Side-chain changes in a minibinder against an integrating conjugative element protein

The target, an integrating conjugative element protein from Steroidobacter agaridevorans, has the following sequence, which may represent a single domain: MTACALAFEASARAAEIWVITDREHPMEMAPGVRLIELDAPARIKAELSSKLPSDPAQASLIAQQRLKRGGSELQERLATAYQGVIGAWSLGVTKVPAIVVDRRYVLYGETNIARALASVEDYRQRTQR

The starting design is a minibinder of 63 residues: SPGEDFMRRFAERWARVPGESFLEYLQEMSDDNEELLAQEPPSEVVVVRNDPSAVNYFGAPDR

Predicted complex (target, then binder):
């Protein structure tokens, strides 16, 4: 337990950081953070629906060809996009841009990751006392 | 939970896409997602900072 717990706790002590954005609030990324773009499902849908003929039967055939070409990678791309939006919504995140630390602390309007982490640490110290 | 229900429907509907219209699938999932996001979200996070520069993304339209 102890050796595995120490290795696990060392890995778990690294903060989990989600950056919640959309195309109108671009942010510079850092290694190891999760980017959630709330408009990603809509953008993927628009991409898959783009440049389709007005004839519905032809449009459907082309869309099915795009599905076949995309395969499991397309499914994963869509699932990831929806999981991000659902994840942010399920935590109660309502505004962009935002930084979420450890799926618990949200900093709205914050774009600097180091500042967000310092703010969370300060908050934890004030409230755990 | 509504989020888990949504992702379950995503997977179930995806399994049937070869026999159905992919465009209808995309629209149905988009409609389901908009319906979910219009609900009041759970209150799970602690707000450490609430800068007024942040803009609402989910919730009732301001109309």
């Amino acid at each position: 337990m102890t050796a595995c717990a120490l290795a696990f706790e060392a890995s778990a002590r690294a903060a989990e950081i989600w950056v919640i954005t959309d195309r109108e609030h671009p942010m510079e990324m850092a290694p190891g953070v999760r980017l959630i773009e709330l408009d990603a499902p809509a953008r993927i849908k628009a991409e898959l629906s783009s440049k389709l003929p007005s004839d519905p039967a032809q449009a459907s055939l082309i869309a099915q060809q795009r599905l076949k070409r995309g395969g499991s990678e397309l499914q994963e791309r869509l699932a990831t996009a929806y999981q991000g939006v659902i994840g942010a919504w399920s935590l109660g995140v309502t505004k962009v841009p935002a930084i979420v630390v450890d799926r618990r602390y949200v900093l709205y309007g914050e774009t600097n990751i180091a500042r967000a982490l310092a703010s969370v640490e300060d908050y934890r110290q004030r409230t755990q006392r | 939970s509504p989020g888990e229900d949504f992702m379950r429907r995503f997977a179930e509907r995806w399994a049937r896409v070869p026999g159905e219209s992919f465009l209808e699938y995309l629209q149905e999932m988009s409609d389901d997602n908009e319906e979910l996001l219009a609900q009041e979200p759970p209150s799970e996070v602690v707000v450490v900072r609430n800068d007024p520069s942040a803009v609402n993304y989910f919730g009732a339209p301001d109309r």

The site has a helical part and a strand-and-loop part. The binder's two helices lie against target helices that present Leu48, Leu67, Leu74, Leu78, Tyr82, Val85, Ile86 and Trp89. Its long C-terminal loop then follows the target strand from Arg104 to Tyr108 and turns back past Thr94 to Val96, ending near Leu38. The structures and binding effects described here all come from computational prediction, not from experiment. Each candidate is made from the running best, initially the starting design, and compared with it.

The first candidate combines P18Q and E44R, and predicted binding is improved. Binder Gln18, in the loop between the helices, grazes target Gln64 and Lys68, whereas the proline had no lasting contact. Binder Arg44 keeps the glutamate's backbone hydrogen bond and side-chain contact with target Leu91. Nearby in the helices, binder Phe10 gains target Gln75 and binder Phe22 gains target Gln64. These modest shifts do not single out either change, and both are carried forward.

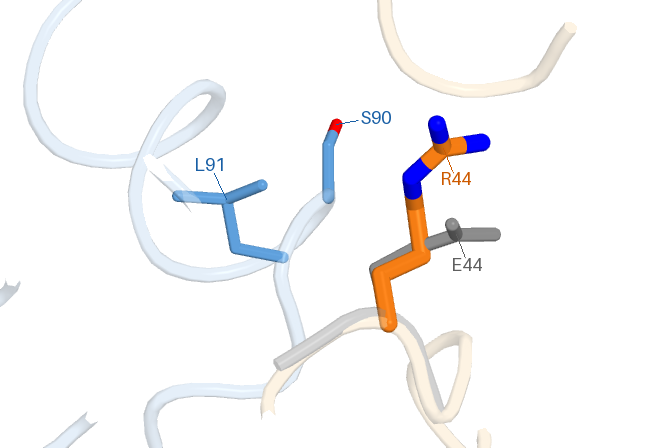
E44R beside target Ser90 and Leu91, with the old side chain gray, the new one orange and target residues blue, as in all the close-ups. The close-ups each come from a single predicted structure, whose polar contacts are dashed; only those that persist from model to model count as bonds in the text.

With F22V and R44N, predicted binding is reduced. In the second helix, binder Phe22 reaches target Leu48, Ala63, Gln64, Leu67 and Leu74, while the shorter valine loses Leu48, Leu74 and the backbone hydrogen bond to Gln64. Binder Asn44 retains the contacts with target Leu91 and adds a hydrogen bond to the backbone of Ser90. An underfilled hydrophobic pocket at position 22 is the likelier cause, though the changes are not separated. Neither is kept.

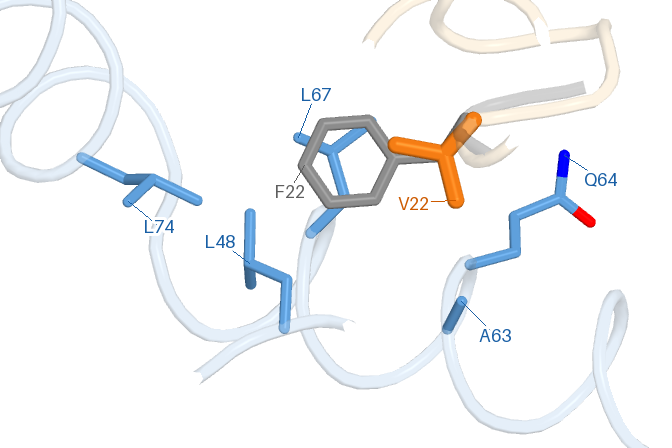
F22V among target Leu48, Ala63, Gln64, Leu67 and Leu74.

The combination of F6W, V17Y and P42K is expected to hurt binding badly. Binder Trp6, in the first helix, meets target Tyr82 and Ile86 as the phenylalanine did. Binder Tyr17 only brushes target Leu67 and loses the valine's backbone hydrogen bond to Gln64, and binder Lys42 gives up the proline's contacts with target Trp89 and Ser90. Replacing two compact loop residues may loosen the fit at both ends of the second helix, but no single change can be blamed. The running best stands.

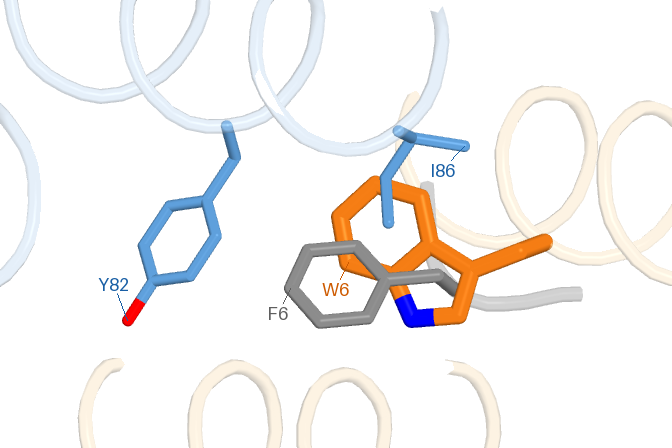
F6W next to target Tyr82 and Ile86.

N33L, made alone, improves predicted binding. Binder Asn33, in the second helix, touches only target Tyr82, whereas leucine also reaches Pro41 and Val85. Those neighbours offer a largely nonpolar surface, which plausibly suits a hydrocarbon side chain better than an amide that must shed water to sit there. Further along, binder Ser43 gains hydrogen bonds to the backbone of target Ser90, although binder Arg44 loses its bond to Leu91. Leu33 joins the running best.

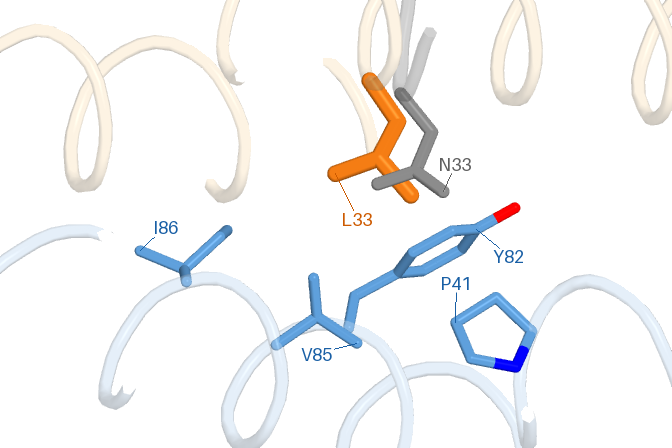
N33L with target Pro41, Tyr82, Val85 and Ile86.

E28Q leaves predicted binding essentially unchanged. Neither glutamate nor glutamine at this position of the binder's second helix has a lasting contact with the target, so removing the charge probably has little bearing on the interface. The change is not adopted.

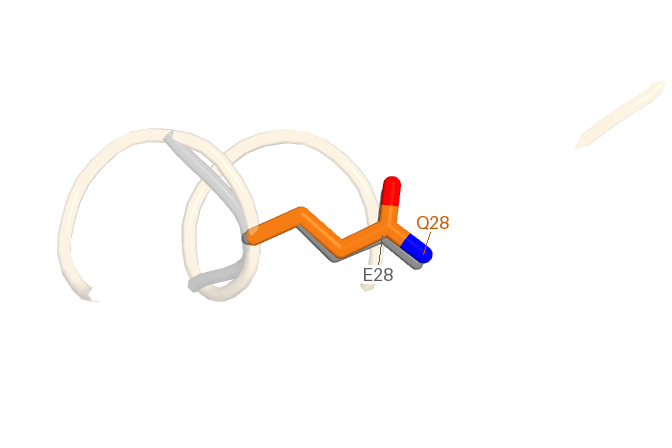
E28Q, with no target residue near enough to be drawn.

For F10H, the prediction is reduced binding. Binder Phe10 extends from the first helix across target Gln75, Leu78, Ala79 and Tyr82. Histidine holds only Tyr82, and the neighbouring binder Trp14 loses target Leu74. The smaller, more polar ring appears to be a poor cover for this mostly hydrophobic patch, so a flat ring as such is not enough. Phe10 stays.

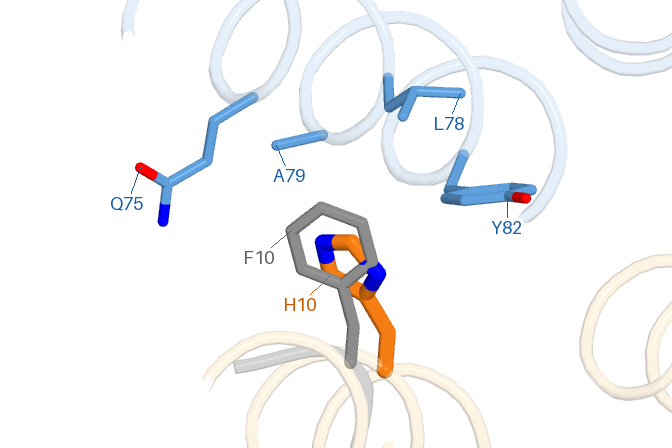
F10H facing target Gln75, Leu78, Ala79 and Tyr82.

R49G is expected to hurt binding. Binder Arg49, in the extended loop, rests against target Leu107 and forms a salt bridge with Glu110, despite the like charge of target Arg115 nearby. Glycine keeps the backbone hydrogen bond to target Tyr108 and adds another to Val106, but the side-chain interactions disappear. Their loss, perhaps together with glycine's flexibility, seems to outweigh the extra backbone pairing. The arginine is retained.

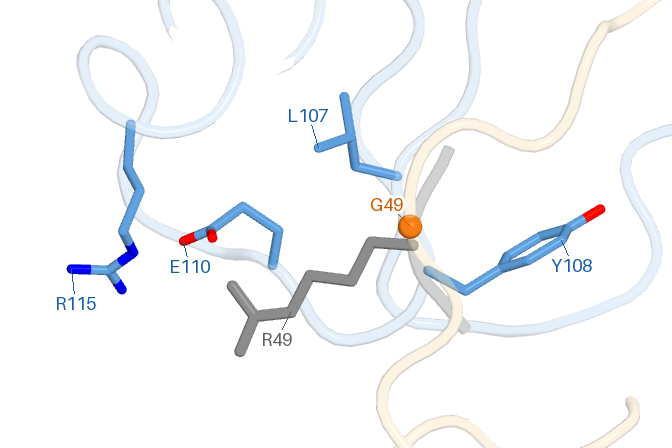
R49G near target Leu107, Tyr108, Glu110 and Arg115.

After L37M, predicted binding is about the same. Binder Leu37, late in the second helix, sits against target Val85 and Trp89, and methionine touches both more lightly. It is still hydrophobic and similar in size, which may be why the looser contact is tolerated. The running best keeps its leucine.

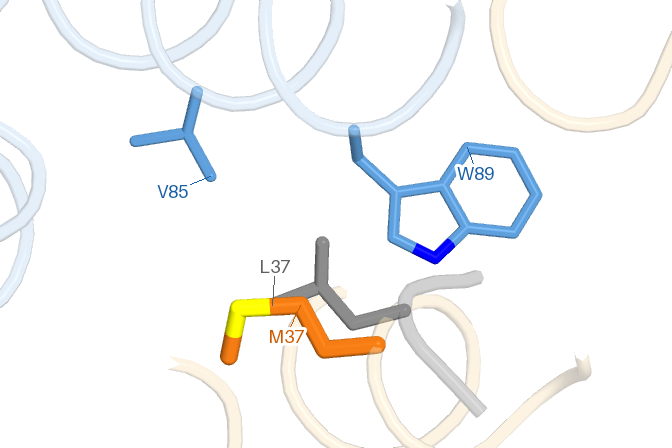
L37M beside target Val85 and Trp89.

A candidate carrying W14Y, E20R and M29W shows a large reduction in predicted binding. Binder Trp14 lies among target Leu67, Leu74, Gln75 and Leu78 and hydrogen-bonds to Gln75. Tyrosine loses Leu74 and bonds instead to the backbone of target Gly71. Binder Arg20 lacks the glutamate's backbone hydrogen bond to target Gln64, and binder Trp29, though bulkier than methionine, only skims target Tyr82. Several helical contacts thus weaken at once, and their shares cannot be assigned. All three changes are dropped.

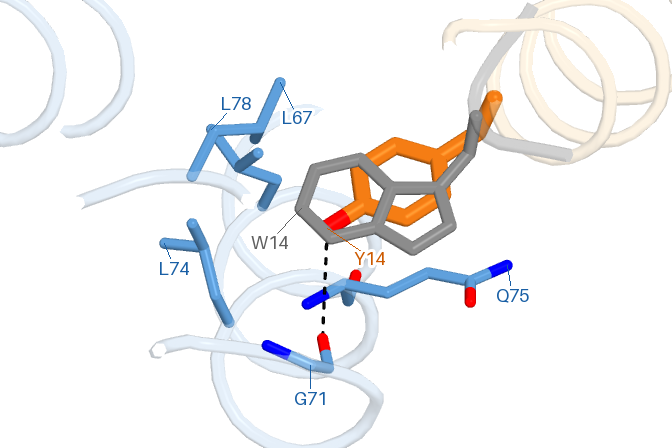
W14Y among target Leu67, Gly71, Leu74, Gln75 and Leu78.

Together, Y25F, N56D and F58Y are expected to help binding. Binder Phe25 makes a faint contact with target Leu78 that the tyrosine lacked, and binder Asp56, like the asparagine, lies loosely beside target Thr94 and Lys95. Binder Tyr58 keeps target Leu38 but loses the phenylalanine's contacts with Val85, Trp89 and Val93. Removing a hydroxyl near a leucine or placing an acid near a lysine could be favorable, but the contacts do not really explain the gain. All three enter the running best.

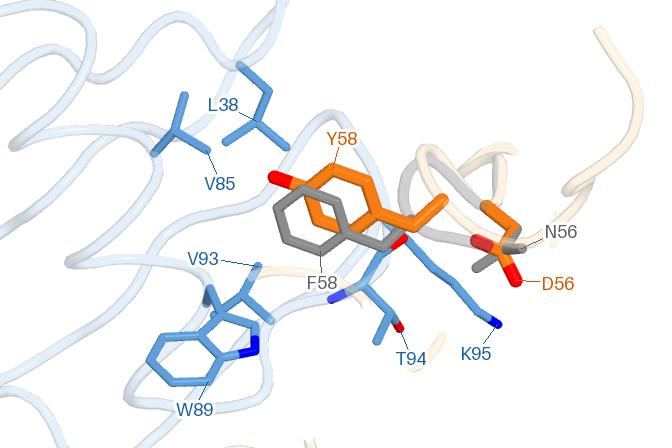
F58Y and N56D with target Leu38, Val85, Trp89, Val93, Thr94 and Lys95.

Pairing V45F with V48W reduces predicted binding. Both positions lie where the binder's loop tracks the target strand. Binder Phe45 loses the valine's backbone hydrogen bond to target Leu91 and trades contact with Arg104 for Gly92. Binder Trp48 keeps its backbone bond to target Val106 but loses Tyr105, and the intervening binder valines lose contacts too. Valine favors an extended backbone, and large rings here probably disturb a close fit. Both valines remain.

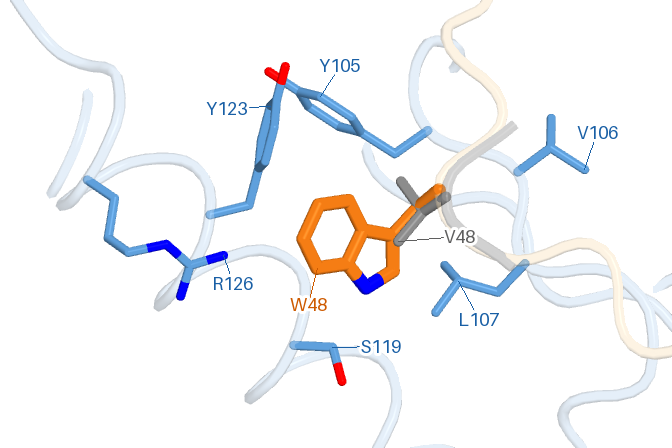
V48W against target Tyr105, Val106, Leu107, Ser119, Tyr123 and Arg126.

With F10A, G19Y and M29F, predicted binding is sharply reduced. Binder Ala10 keeps none of the phenylalanine's contacts with target Gln75, Leu78, Ala79 and Tyr82. Binder Tyr19 grazes target Gln64 and Lys68, which glycine did not engage, and binder Phe29 meets target Tyr82 more firmly than methionine did. Given the result for F10H, the vacated patch is a likely contributor, though the other changes may add to the loss. The candidate is set aside.

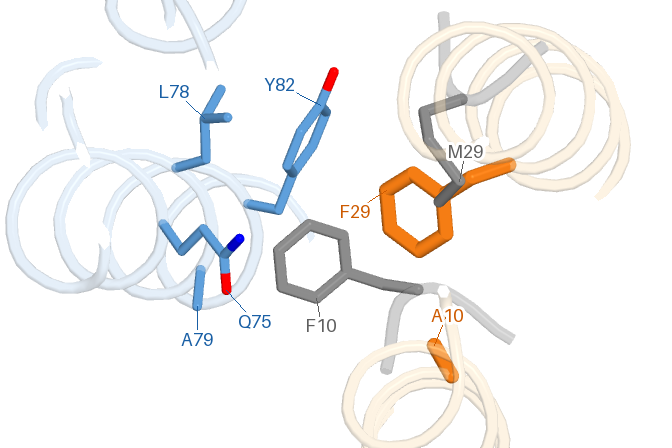
F10A and M29F near target Gln75, Leu78, Ala79 and Tyr82.

Y57W makes no appreciable difference to predicted binding. Near the end of the binder's loop, Tyr57 contacts target Asp22, Leu38, Asp39 and Val96, and hydrogen-bonds to the backbone of Leu38 and Asp39. Tryptophan keeps Leu38, picks up Val85 and gives up the rest, while the backbone-to-backbone bond with target Thr94 persists. The position seems able to accommodate a different arrangement of contacts. Tyrosine stays.

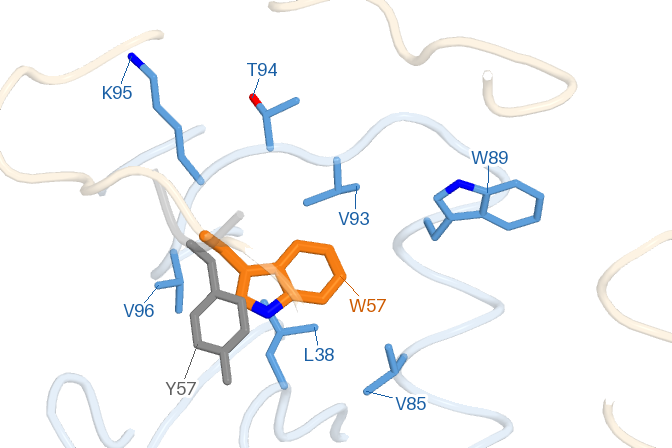
Y57W with target Leu38, Val85, Trp89 and Val93 to Val96.

The set F6W, F22A and V55S is expected to hurt binding severely. Binder Trp6 again meets target Tyr82 and Ile86, and binder Ser55 preserves the valine's backbone hydrogen bond to target Val96. Binder Ala22 gains contact with target Gln64 but, like Val22 earlier, cannot reach Leu48 or Leu74. That repeated loss suggests a need for bulk at position 22. However, Trp6 has also appeared in another candidate with a large predicted loss and may share responsibility. None of these changes is kept.

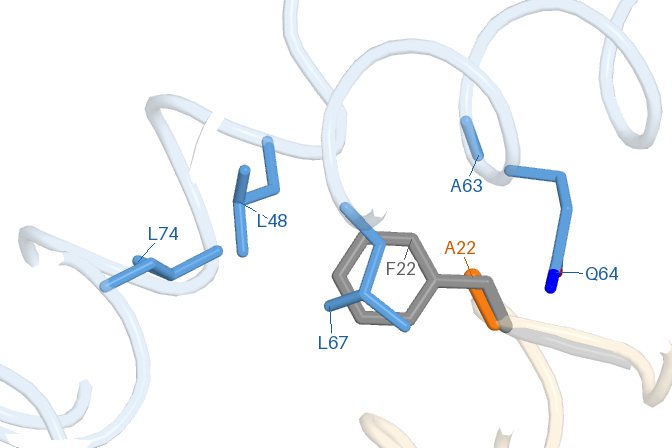
F22A among target Leu48, Ala63, Gln64, Leu67 and Leu74.

When W14F is combined with Y57R, predicted binding is effectively unchanged. Binder Phe14 covers target Leu67, Leu74, Gln75 and Leu78 as tryptophan did, without the hydrogen bond to Gln75. Binder Arg57 replaces the tyrosine's side-chain hydrogen bonds with salt bridges to target Asp22 and Glu24, keeping Leu38, Val96 and the backbone bond to Thr94. Hydrophobic coverage may be what counts at position 14, although the two changes could offset each other. The running best is unaltered.

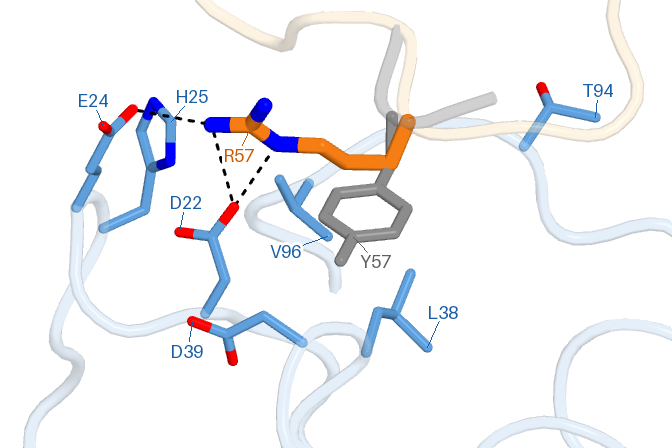
Y57R near target Asp22, Glu24, His25, Leu38, Asp39, Thr94 and Val96.

Predicted binding also holds level with Y57F. Binder Phe57 retains the contacts with target Asp22, Leu38, Asp39 and Val96 and the backbone bond to Thr94, losing only the hydroxyl's hydrogen bonds. Those bonds therefore appear dispensable, perhaps because they merely replace bonds to water. The change is not carried forward.

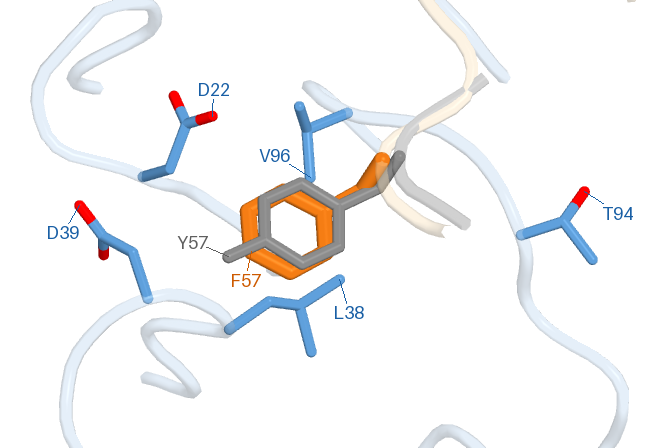
Y57F beside target Asp22, Leu38, Asp39, Thr94 and Val96.

Q39V is expected neither to help nor to hurt binding. Just beyond the binder's second helix, valine keeps the glutamine's backbone hydrogen bond to target Trp89 and adds a nonpolar contact with it. Meanwhile binder Ser43 loses a backbone bond to target Gly92, which may cancel any gain. Gln39 remains.

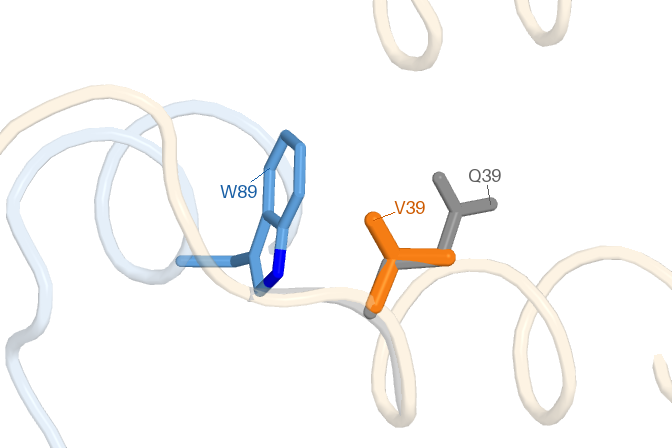
Q39V next to target Trp89.

Introducing L26Q, L33Y and D51I reduces predicted binding. Binder Gln26 forms a hydrogen bond to target Ser49 but loses the leucine's contact with Leu48. Binder Tyr33 keeps target Val85 while losing Pro41 and Tyr82. Binder Ile51 preserves the aspartate's backbone bond to target Tyr108 and contact with Gly109, and adds Glu110. Since binder Leu23 also loses target Leu52 and Ala63, poorer seating of the second helix is a reasonable inference. The changes are discarded.

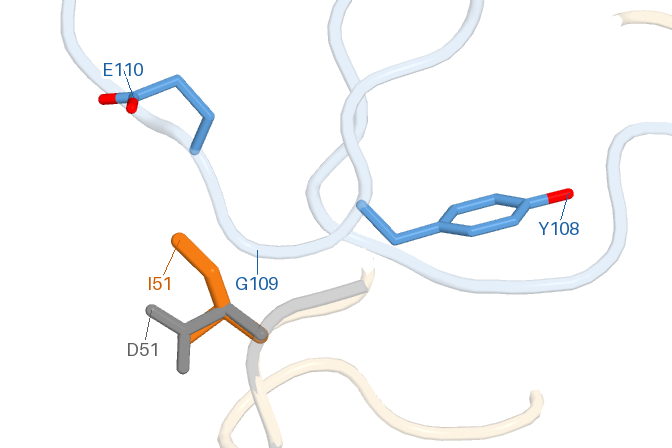
D51I with target Tyr108, Gly109 and Glu110.

For L33S, L37K and Y58Q together, predicted binding is reduced. Binder Ser33 touches only target Tyr82, as the original asparagine did. Binder Lys37 makes only glancing contact with target Val85 and Trp89, and binder Gln58 loses the tyrosine's contact with target Leu38. Each change puts a polar group in place of a side chain resting on nonpolar surface, and the result fits the earlier advantage of Leu33 without isolating it. The running best stands.

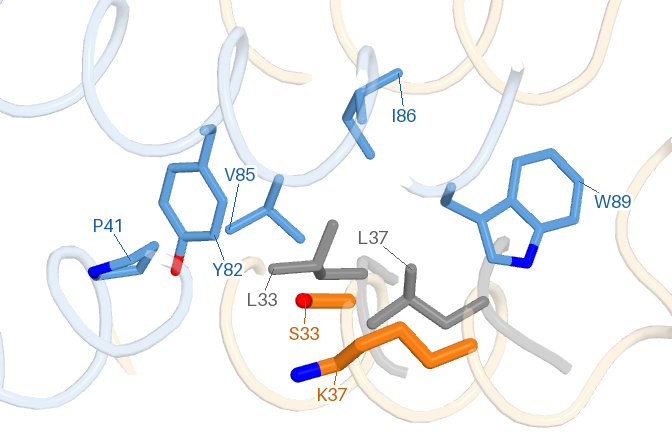
L33S and L37K near target Pro41, Tyr82, Val85, Ile86 and Trp89.

The best design overall carries P18Q, Y25F, N33L, E44R, N56D and F58Y. Its predicted binding is greatly improved over the start, and its interface is modelled with confidence. Its sequence is: SPGEDFMRRFAERWARVQGESFLEFLQEMSDDLEELLAQEPPSRVVVVRNDPSAVDYYGAPDR

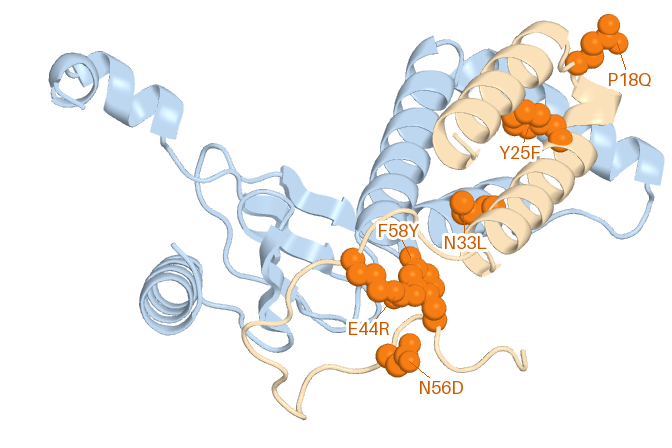
The whole final complex, with the target pale blue, the binder pale orange and side chains that differ from the start as orange spheres.

The predictions favor a binder that covers the target's helical surface with well-fitted hydrophobic side chains. The clearest cases, each tested alone, are Phe10 over target Leu78, Ala79 and Tyr82, and Leu33 between target Pro41, Tyr82 and Val85. Combined changes also point to Phe22 reaching target Leu48 and Leu74, tryptophan or phenylalanine at position 14, and leucine at position 26, while position 37 accepts leucine or methionine. Along the target strand, the predictions favor backbone pairing with compact valines at binder positions 45 and 48, followed by Arg49 reaching target Glu110. Binder positions 28, 39 and 57 tolerate the substitutions tried, with every variant at 57 keeping target Leu38 and the backbone bond to Thr94. The changes to avoid, on this computed evidence, are small or polar residues at binder positions 10, 22 and 33, large rings at 45 and 48 together, and removal of the side chain at 49.